Scientist: A tryptophan on a helix marks this site on a Bacteroidota TonB C-terminal domain-containing protein. Our binder is a nanobody, numbered sequentially along its chain.

Target: MPVKQDYDGEFKTVQIQERFPDGLAGWTKFLEKNLNRDLPVNNGAPAGIYTVVVSFVVNKDGIISEVQAENDPGYGTGAEAVRAIRKGPNWIPAEQNGRKVVYRQRRPLALEFLRMDSNSSKM

Starting nanobody: QVQLVESGGGLVQAGGSLTLSCVASGRTLRLYSMGWFRQAPGKEREFVAAITRSGGTTNYADSVKGRFTISRDDAKNTVYLQMNSLKPEETAVYYCAANAVDTTERDLYWYQYWGQGTQVTVSS

Predicted starting complex, target first:
């Protein structure tokens, strides 16, 4: 078997995974700002936690593609998770042996929805 | 939102033991798999241990396997990390984390909720 690695292909494992700008704090803030927490409730969902695992490819320039929900708890949460990820900034690419590589990530978006006050707006 | 507060950190001599606690409020821990991570000065936050919602499956970093034990007591809304045979290189801030997906993932991006951390200092 050839041992030479194709650094232009999609990797299945990497030494350093993709990172969101400003790391974990940036990711948390991004989700807080960009997920529509009212969507499941407006679609009739009971209060609870709705988790969508989203996969996507990050290329060597940090550009995301192939954004997919791997599951859909319903009430529009699958599509909302995909929409939110697509709106995101470029990521810092994965690395293998010091080189930027293409890697598919999986990230859970856990949407904890509480019943809203009768004054309905996030504004 | 679930809020997590770690406690039990402190100064301990090498070879000693500590038990860390992570108490949740706002939500029941039954909803989450739980993890412990640590961050030494100048280093990235690294995985220590994780436990599923039922407690039936655990996962440990290789460096702590056999010495550390994660456990949960859902009646007390608390997760524990028992740390035995502590080494000076295990000096770090230890963080409790919660994951709504029922898995023992090592990747910190799988955990949505984090405590503020508790300092563990292991003297030589």
């Amino acid at each position: 078997m050839p041992v030479k690695q194709d650094y232009d292909g999609e990797f299945k494992t990497v030494q350093i995974q993709e990172r969101f700008p400003d790391g974990l704090a940036g990711w948390t803030k991004f989700l807080e700002k960009n997920l529509n927490r009212d969507l499941p409730v407006n679609n009739g969902a009971p209060a609870g936690i709705y988790t969508v695992v989203v996969s996507f490819v990050v290329n060597k320039d940090g550009i995301i593609s192939e954004v997919q929900a791997e599951n859909d708890p319903g009430y529009g949460t699958g599509a909302e998770a995909v929409r939110a990820i697509r709106k995101g900034p470029n990521w810092i690419p994965a690395e293998q042996n010091g080189r930027k590589v293409v890697y598919r990530q999986r990230r859970p978006l856990a949407l904890e929805f509480l019943r809203m006050d009768s004054n309905s707006s996030k504004m | 939102q679930v809020q997590l507060v770690e406690s039990g950190g402190g100064l301990v001599q090498a070879g000693g033991s500590l038990t860390l606690s992570c108490v949740a409020s706002g939500r029941t821990l039954r909803l989450y798999s739980m993890g412990w991570f640590r961050q030494a000065p100048g280093k990235e936050r690294e995985f220590v241990a994780a436990i599923t919602r039922s407690g039936g499956t655990t996962n440990y970093a290789d460096s702590v396997k056999g010495r550390f034990t994660i456990s949960r007591d859902d009646a007390k809304n608390t997760v524990y990390l028992q740390m035995n045979s502590l080494k000076p290189e295990e000096t770090a801030v230890y963080y409790c984390a919660a994951n709504a997906v029922d898995t023992t993932e090592r990747d910190l991006y799988w955990y949505q909720y984090w405590g503020q951390g508790t300092q563990v200092t292991v003297s030589s």

Colleague: That tryptophan is the target's W27, and the site extends onto neighboring loops and strands. All structures here are computed, and the binding outcomes are inferred from them rather than measured. Each step changes the baseline, the best design so far.

Scientist: The binder's L108, in CDR3, rests against the target's L24. Does L108V reduce affinity?

Colleague: No, predicted affinity seems steady, so the baseline stays. The shorter valine only grazes L24, suggesting that a snug leucine contact is dispensable.

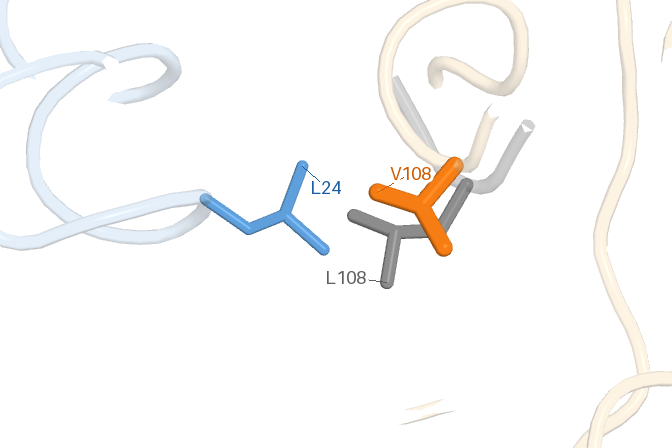
L108V beside the target's L24, with the old side chain gray, the new one orange and target residues blue. Only one of the repeated predictions is pictured each time, with dashes for its possible hydrogen bonds; a bond that most other predictions lack is treated as absent in the text.

Scientist: Y109 in CDR3 lies against the target's G23, L24, W27 and R107 and hydrogen-bonds to the F20 backbone. Is Y109Q a stronger or weaker binder?

Colleague: Weaker, by prediction, and no reliable pose emerges. Glutamine can hydrogen-bond, but probably cannot replace the ring's broad surface.

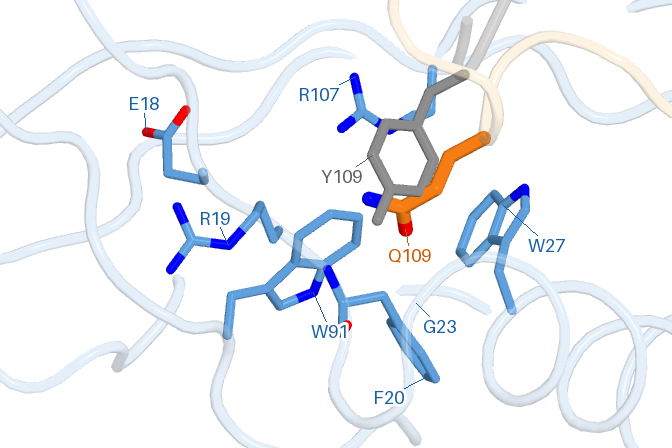
Y109Q among the target's F20, G23, W27 and R107.

Scientist: The binder's L31, in CDR1, touches the target's I49. Would L31V strengthen the grip?

Colleague: No, modelled binding stays roughly where it was. Valine hardly reaches I49, apparently at little cost. We keep leucine.

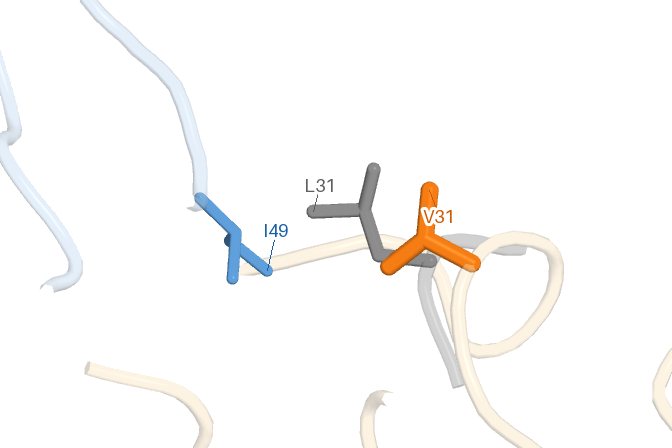
L31V next to the target's I49.

Scientist: Back to L108, against the target's L24. What affinity change is expected for L108P?

Colleague: A predicted increase, making this the baseline. Proline keeps the L24 contact, and the binder's Y109 now also reaches the target's W91. Proline restricts the backbone as leucine and valine cannot, which may help seat the neighboring tyrosine.

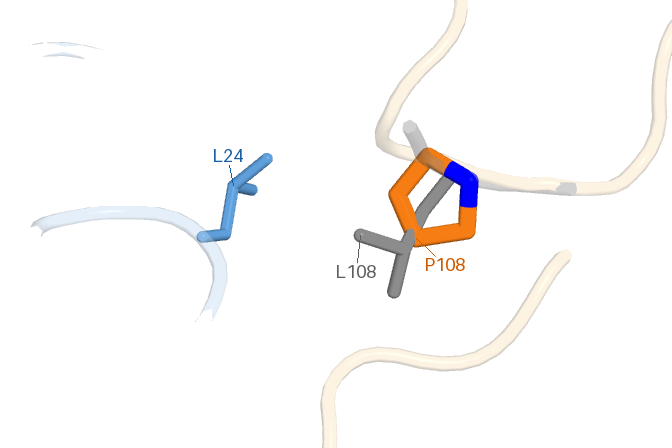
L108P next to the target's L24.

Scientist: V101 in CDR3 sits against the target's T51. Would V101L bind better or worse?

Colleague: About the same in the prediction, so valine stays. Leucine also touches T51, and its extra carbon finds no new partner.

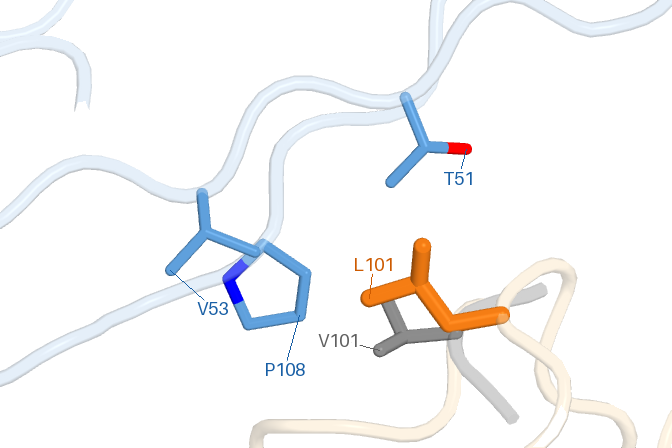
V101L near the target's T51, V53 and P108.

Scientist: Y109 now contacts the target's F20, L24, W27, W91 and R107, keeping its backbone bond to F20. Does Y109R reduce affinity?

Colleague: Yes, computed affinity decreases, and the pose is uncertain. Arginine would bring positive charge into a largely nonpolar pocket beside the target's R107, a likely mismatch.

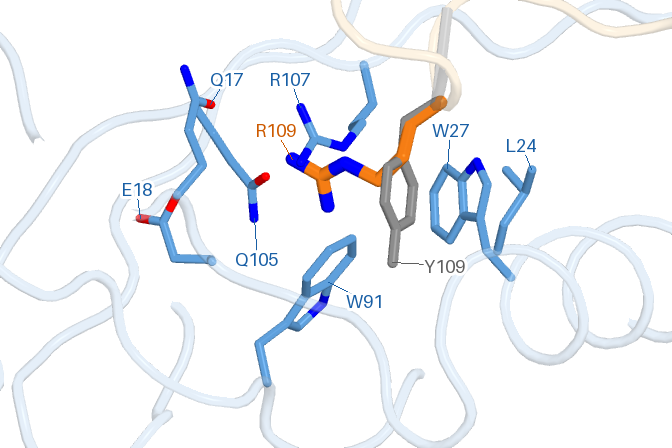
Y109R, laid onto the earlier design's pose, near the target's L24, W27, W91 and R107.

Scientist: Take that same tyrosine in that pocket, with proline now beside it. Is Y109Q stronger or weaker on this baseline?

Colleague: Predicted to be much weaker, again without a dependable pose. Proline's benefit does not seem to compensate for losing the ring.

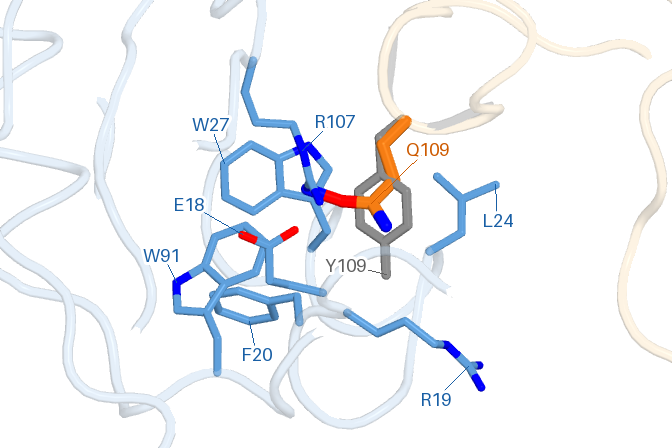
Y109Q among the target's F20, L24, W27, W91 and R107.

Scientist: Y32 in CDR1 leans on the target's I49. Would Y32H strengthen the grip?

Colleague: No, it weakens the modelled grip. Histidine just brushes I49, and its smaller, more polar ring is probably a poorer cover for that hydrophobic side chain.

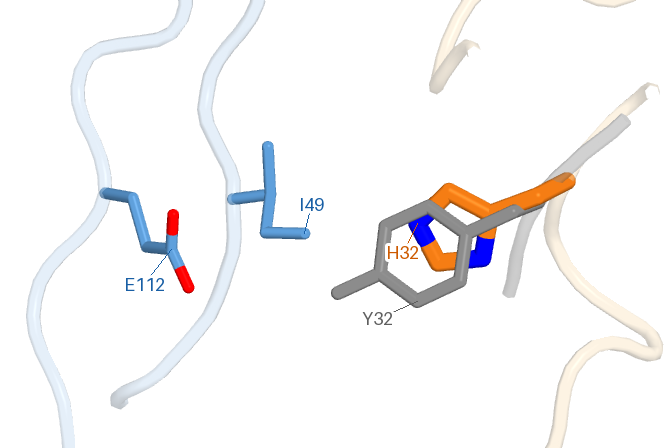
Y32H near the target's I49 and E112.

Scientist: R27 in CDR1 forms a salt bridge with the target's E112 and touches L114, while Y109 occupies its pocket. What is expected for R27Y/Y109D?

Colleague: A large drop in predicted affinity, with no trustworthy pose. Burying aspartate's charge is plausibly costly, but the two changes come together, so their effects cannot be separated.

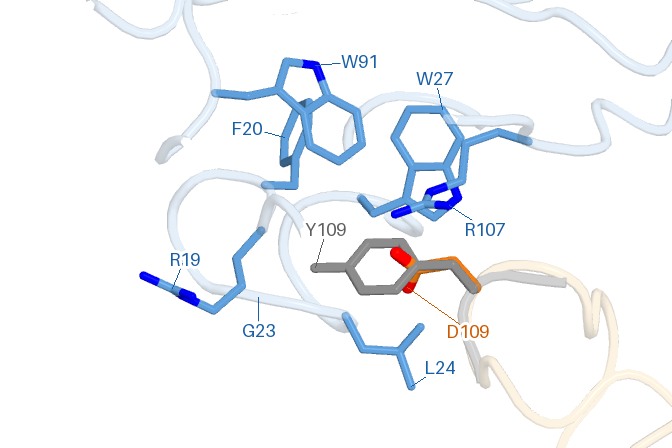
Y109D, laid onto the earlier design's pose, near the target's F20, W27, W91 and R107.

Scientist: R53 in CDR2 has no consistent contact with the target. Would R53S bind better or worse?

Colleague: Worse, the prediction says. Serine makes no consistent contact either. Elsewhere, the binder's E44 gains a salt bridge to the target's R19, and the binder's V101 leaves the target's T51. These contacts don't clearly explain the decline.

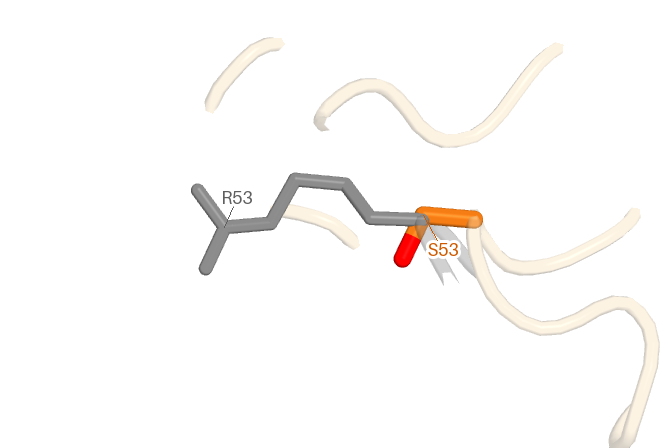
R53S, with no target residue close enough to be drawn.

Scientist: Return to R27, paired with the target's E112 and touching L114. Does R27N reduce affinity?

Colleague: No, computed affinity seems steady, and the baseline keeps arginine. Asparagine hydrogen-bonds to E112, so the charge pair appears replaceable.

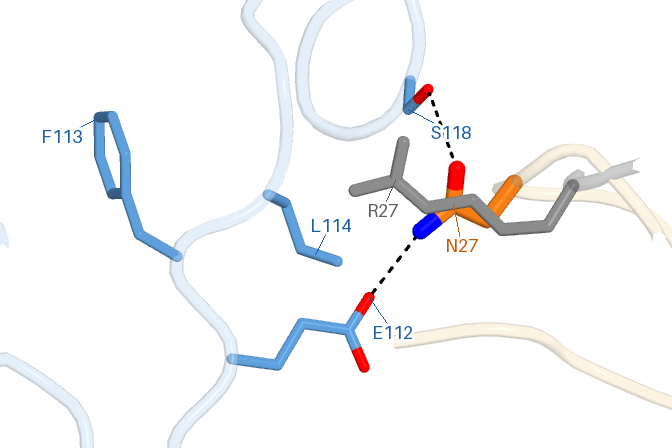
R27N near the target's E112 and L114.

Scientist: A100 in CDR3 only skims the target's I49 and T51. Is A100T stronger or weaker?

Colleague: Stronger in the model, and it becomes the baseline. Threonine nestles against the target's I49 and A110 and hydrogen-bonds to T51, though the binder's V101 loses its T51 contact. A methyl and a hydroxyl likely suit this partly nonpolar, partly polar patch.

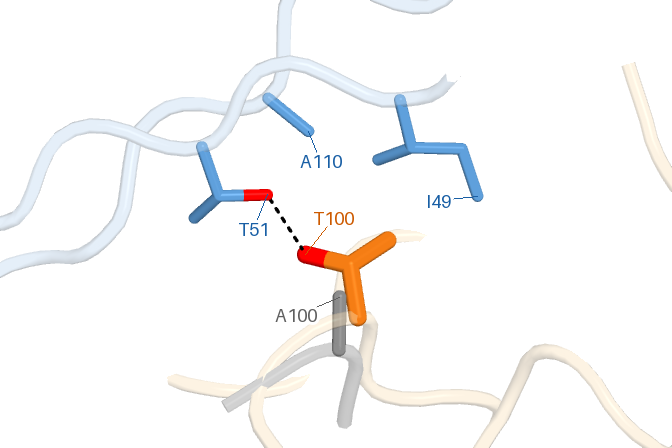
A100T among the target's I49, T51 and A110.

Scientist: W110 in CDR3 covers the target's V53, R106 and P108. Would W110R strengthen the grip?

Colleague: No, the predicted grip weakens. Arginine touches the target's P108 and hydrogen-bonds to its backbone, but loses V53 and R106. The pose shifts, with the binder's Y113 bonding to the target's R37. A flexible, charged chain probably covers these strands less well than tryptophan's rings.

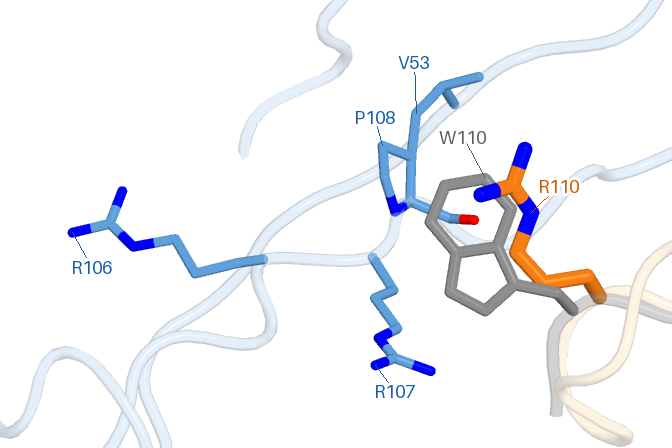
W110R near the target's V53, R106, R107 and P108.

Scientist: R27 still pairs with the target's E112 and touches L114, while N99 in CDR3 has no lasting target contact. What is expected for R27S/N99H?

Colleague: An increase in predicted affinity, so both carry forward. Serine barely reaches E112 and L114, and histidine has no lasting contact. Elsewhere, the binder's V101 meets the target's P108, the binder's Q112 meets the target's L31, and the Y109 backbone hydrogen-bonds to the target's W27. CDR3 may settle better, but neither change can take the credit alone.

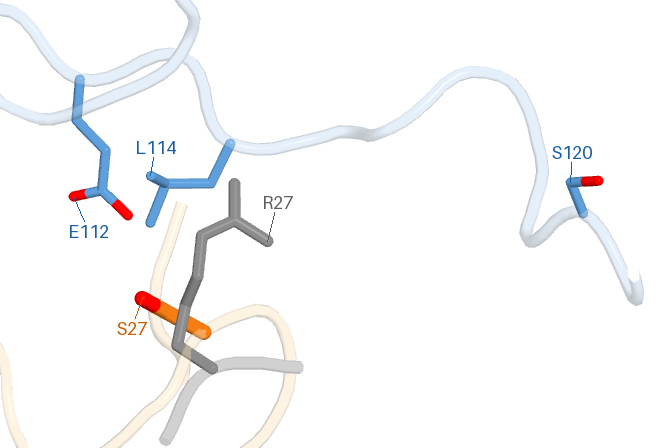
R27S near the target's E112 and L114.

Scientist: Y109 now touches the target's R19, F20, G23, L24, W27, W91 and R107, with hydrogen bonds to F20 and W27. Would Y109L bind better or worse?

Colleague: Far worse, as predicted. Leucine keeps L24, W27, W91, R107 and the backbone bond to W27, but loses R19, F20 and G23. The binder's T100, V101 and P108 each lose a contact too. Hydrophobicity alone seems insufficient without tyrosine's reach and hydroxyl.

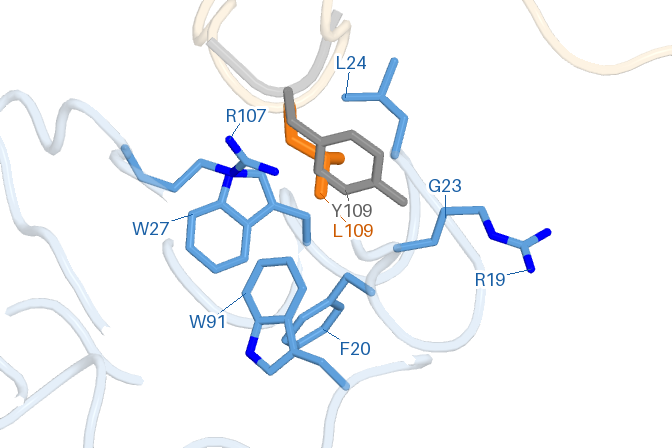
Y109L among the target's R19, F20, G23, L24, W27, W91 and R107.

Scientist: W110 currently lies on the target's R106 and P108. Does W110F reduce affinity?

Colleague: Yes, modelled affinity decreases. Phenylalanine keeps the target's P108 but, like arginine, loses R106. The full double ring appears to matter.

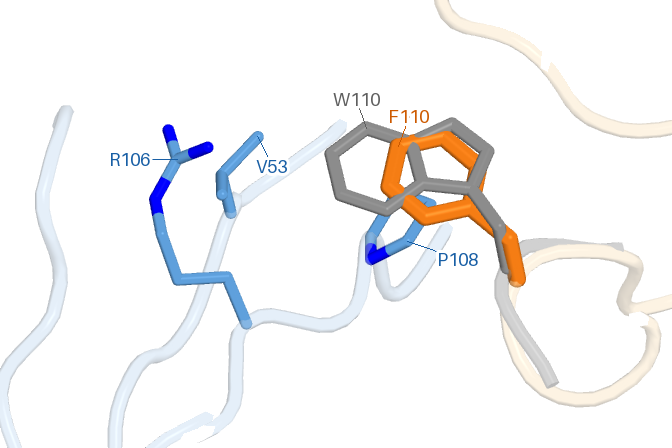
W110F near the target's V53, R106 and P108.

Scientist: The binder's S27 grazes the target's E112 and L114, and Y109 spans the pocket from F20 to W91. Is S27R/Y109L stronger or weaker?

Colleague: Weaker, by prediction, and the pose shifts. Arginine touches the target's R115, a like charge, and M116, bonding to the latter's backbone. Leucine retains the target's L24, W27 and W91 but misses F20. The binder's W110 gains contacts, while its L31 and Y32 leave the target's I49, and Y32 loses a bond to E112. Since Y109L alone fares poorly, the missing tyrosine likely contributes.

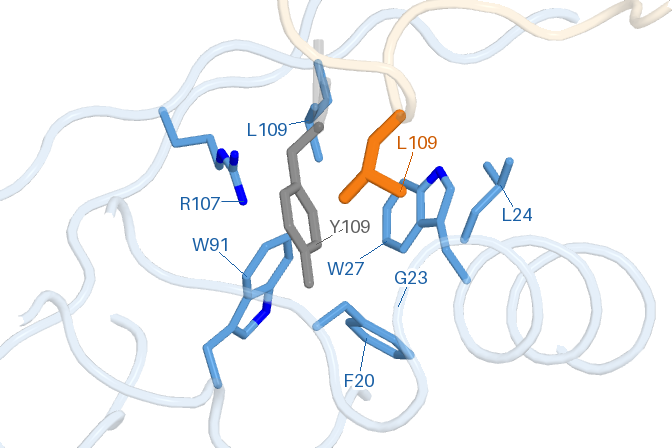
Y109L near the target's F20, L24, W27, W91 and R107.

Scientist: Which design comes out best overall?

Colleague: The one carrying R27S/N99H/A100T/L108P. It is predicted to bind far better than the start, with moderate confidence in its interface.

Final nanobody: QVQLVESGGGLVQAGGSLTLSCVASGSTLRLYSMGWFRQAPGKEREFVAAITRSGGTTNYADSVKGRFTISRDDAKNTVYLQMNSLKPEETAVYYCAAHTVDTTERDPYWYQYWGQGTQVTVSS

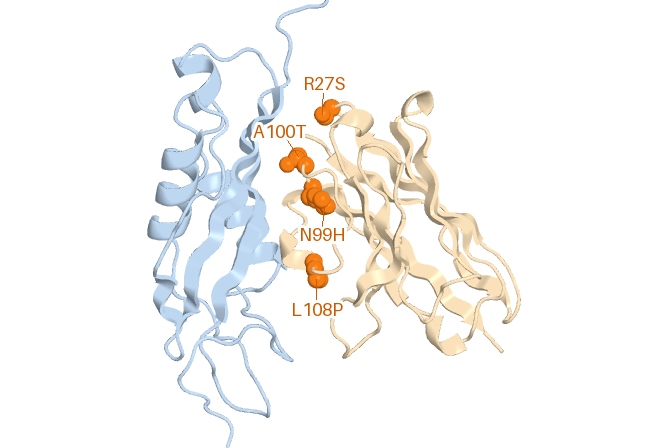
The final complex, with the target pale blue, the binder pale orange and side chains that differ from the start as orange spheres.

Scientist: So what does this target want from a binder?

Colleague: Above all, the predictions favor tyrosine at binder position 109, filling the pocket around the target's L24, W27 and W91 and bonding to the F20 backbone. Beside it, they favor proline at 108 and tryptophan at 110, the latter lying across the target's R106 and P108.

Around the target's I49 and T51, they favor threonine at binder position 100 and tyrosine at 32. The binder's D107 pairs with the target's R107, and its Y113 bonds to E112, though neither is varied here. Positions 31 and 101 tolerate the aliphatic swaps tried, and 27 needs no salt bridge.

The predictions argue against polar, charged or aliphatic replacements at 109, arginine at 110, and smaller rings at 32 or 110. They also prefer arginine to serine at 53, although it makes no consistent contact with the target.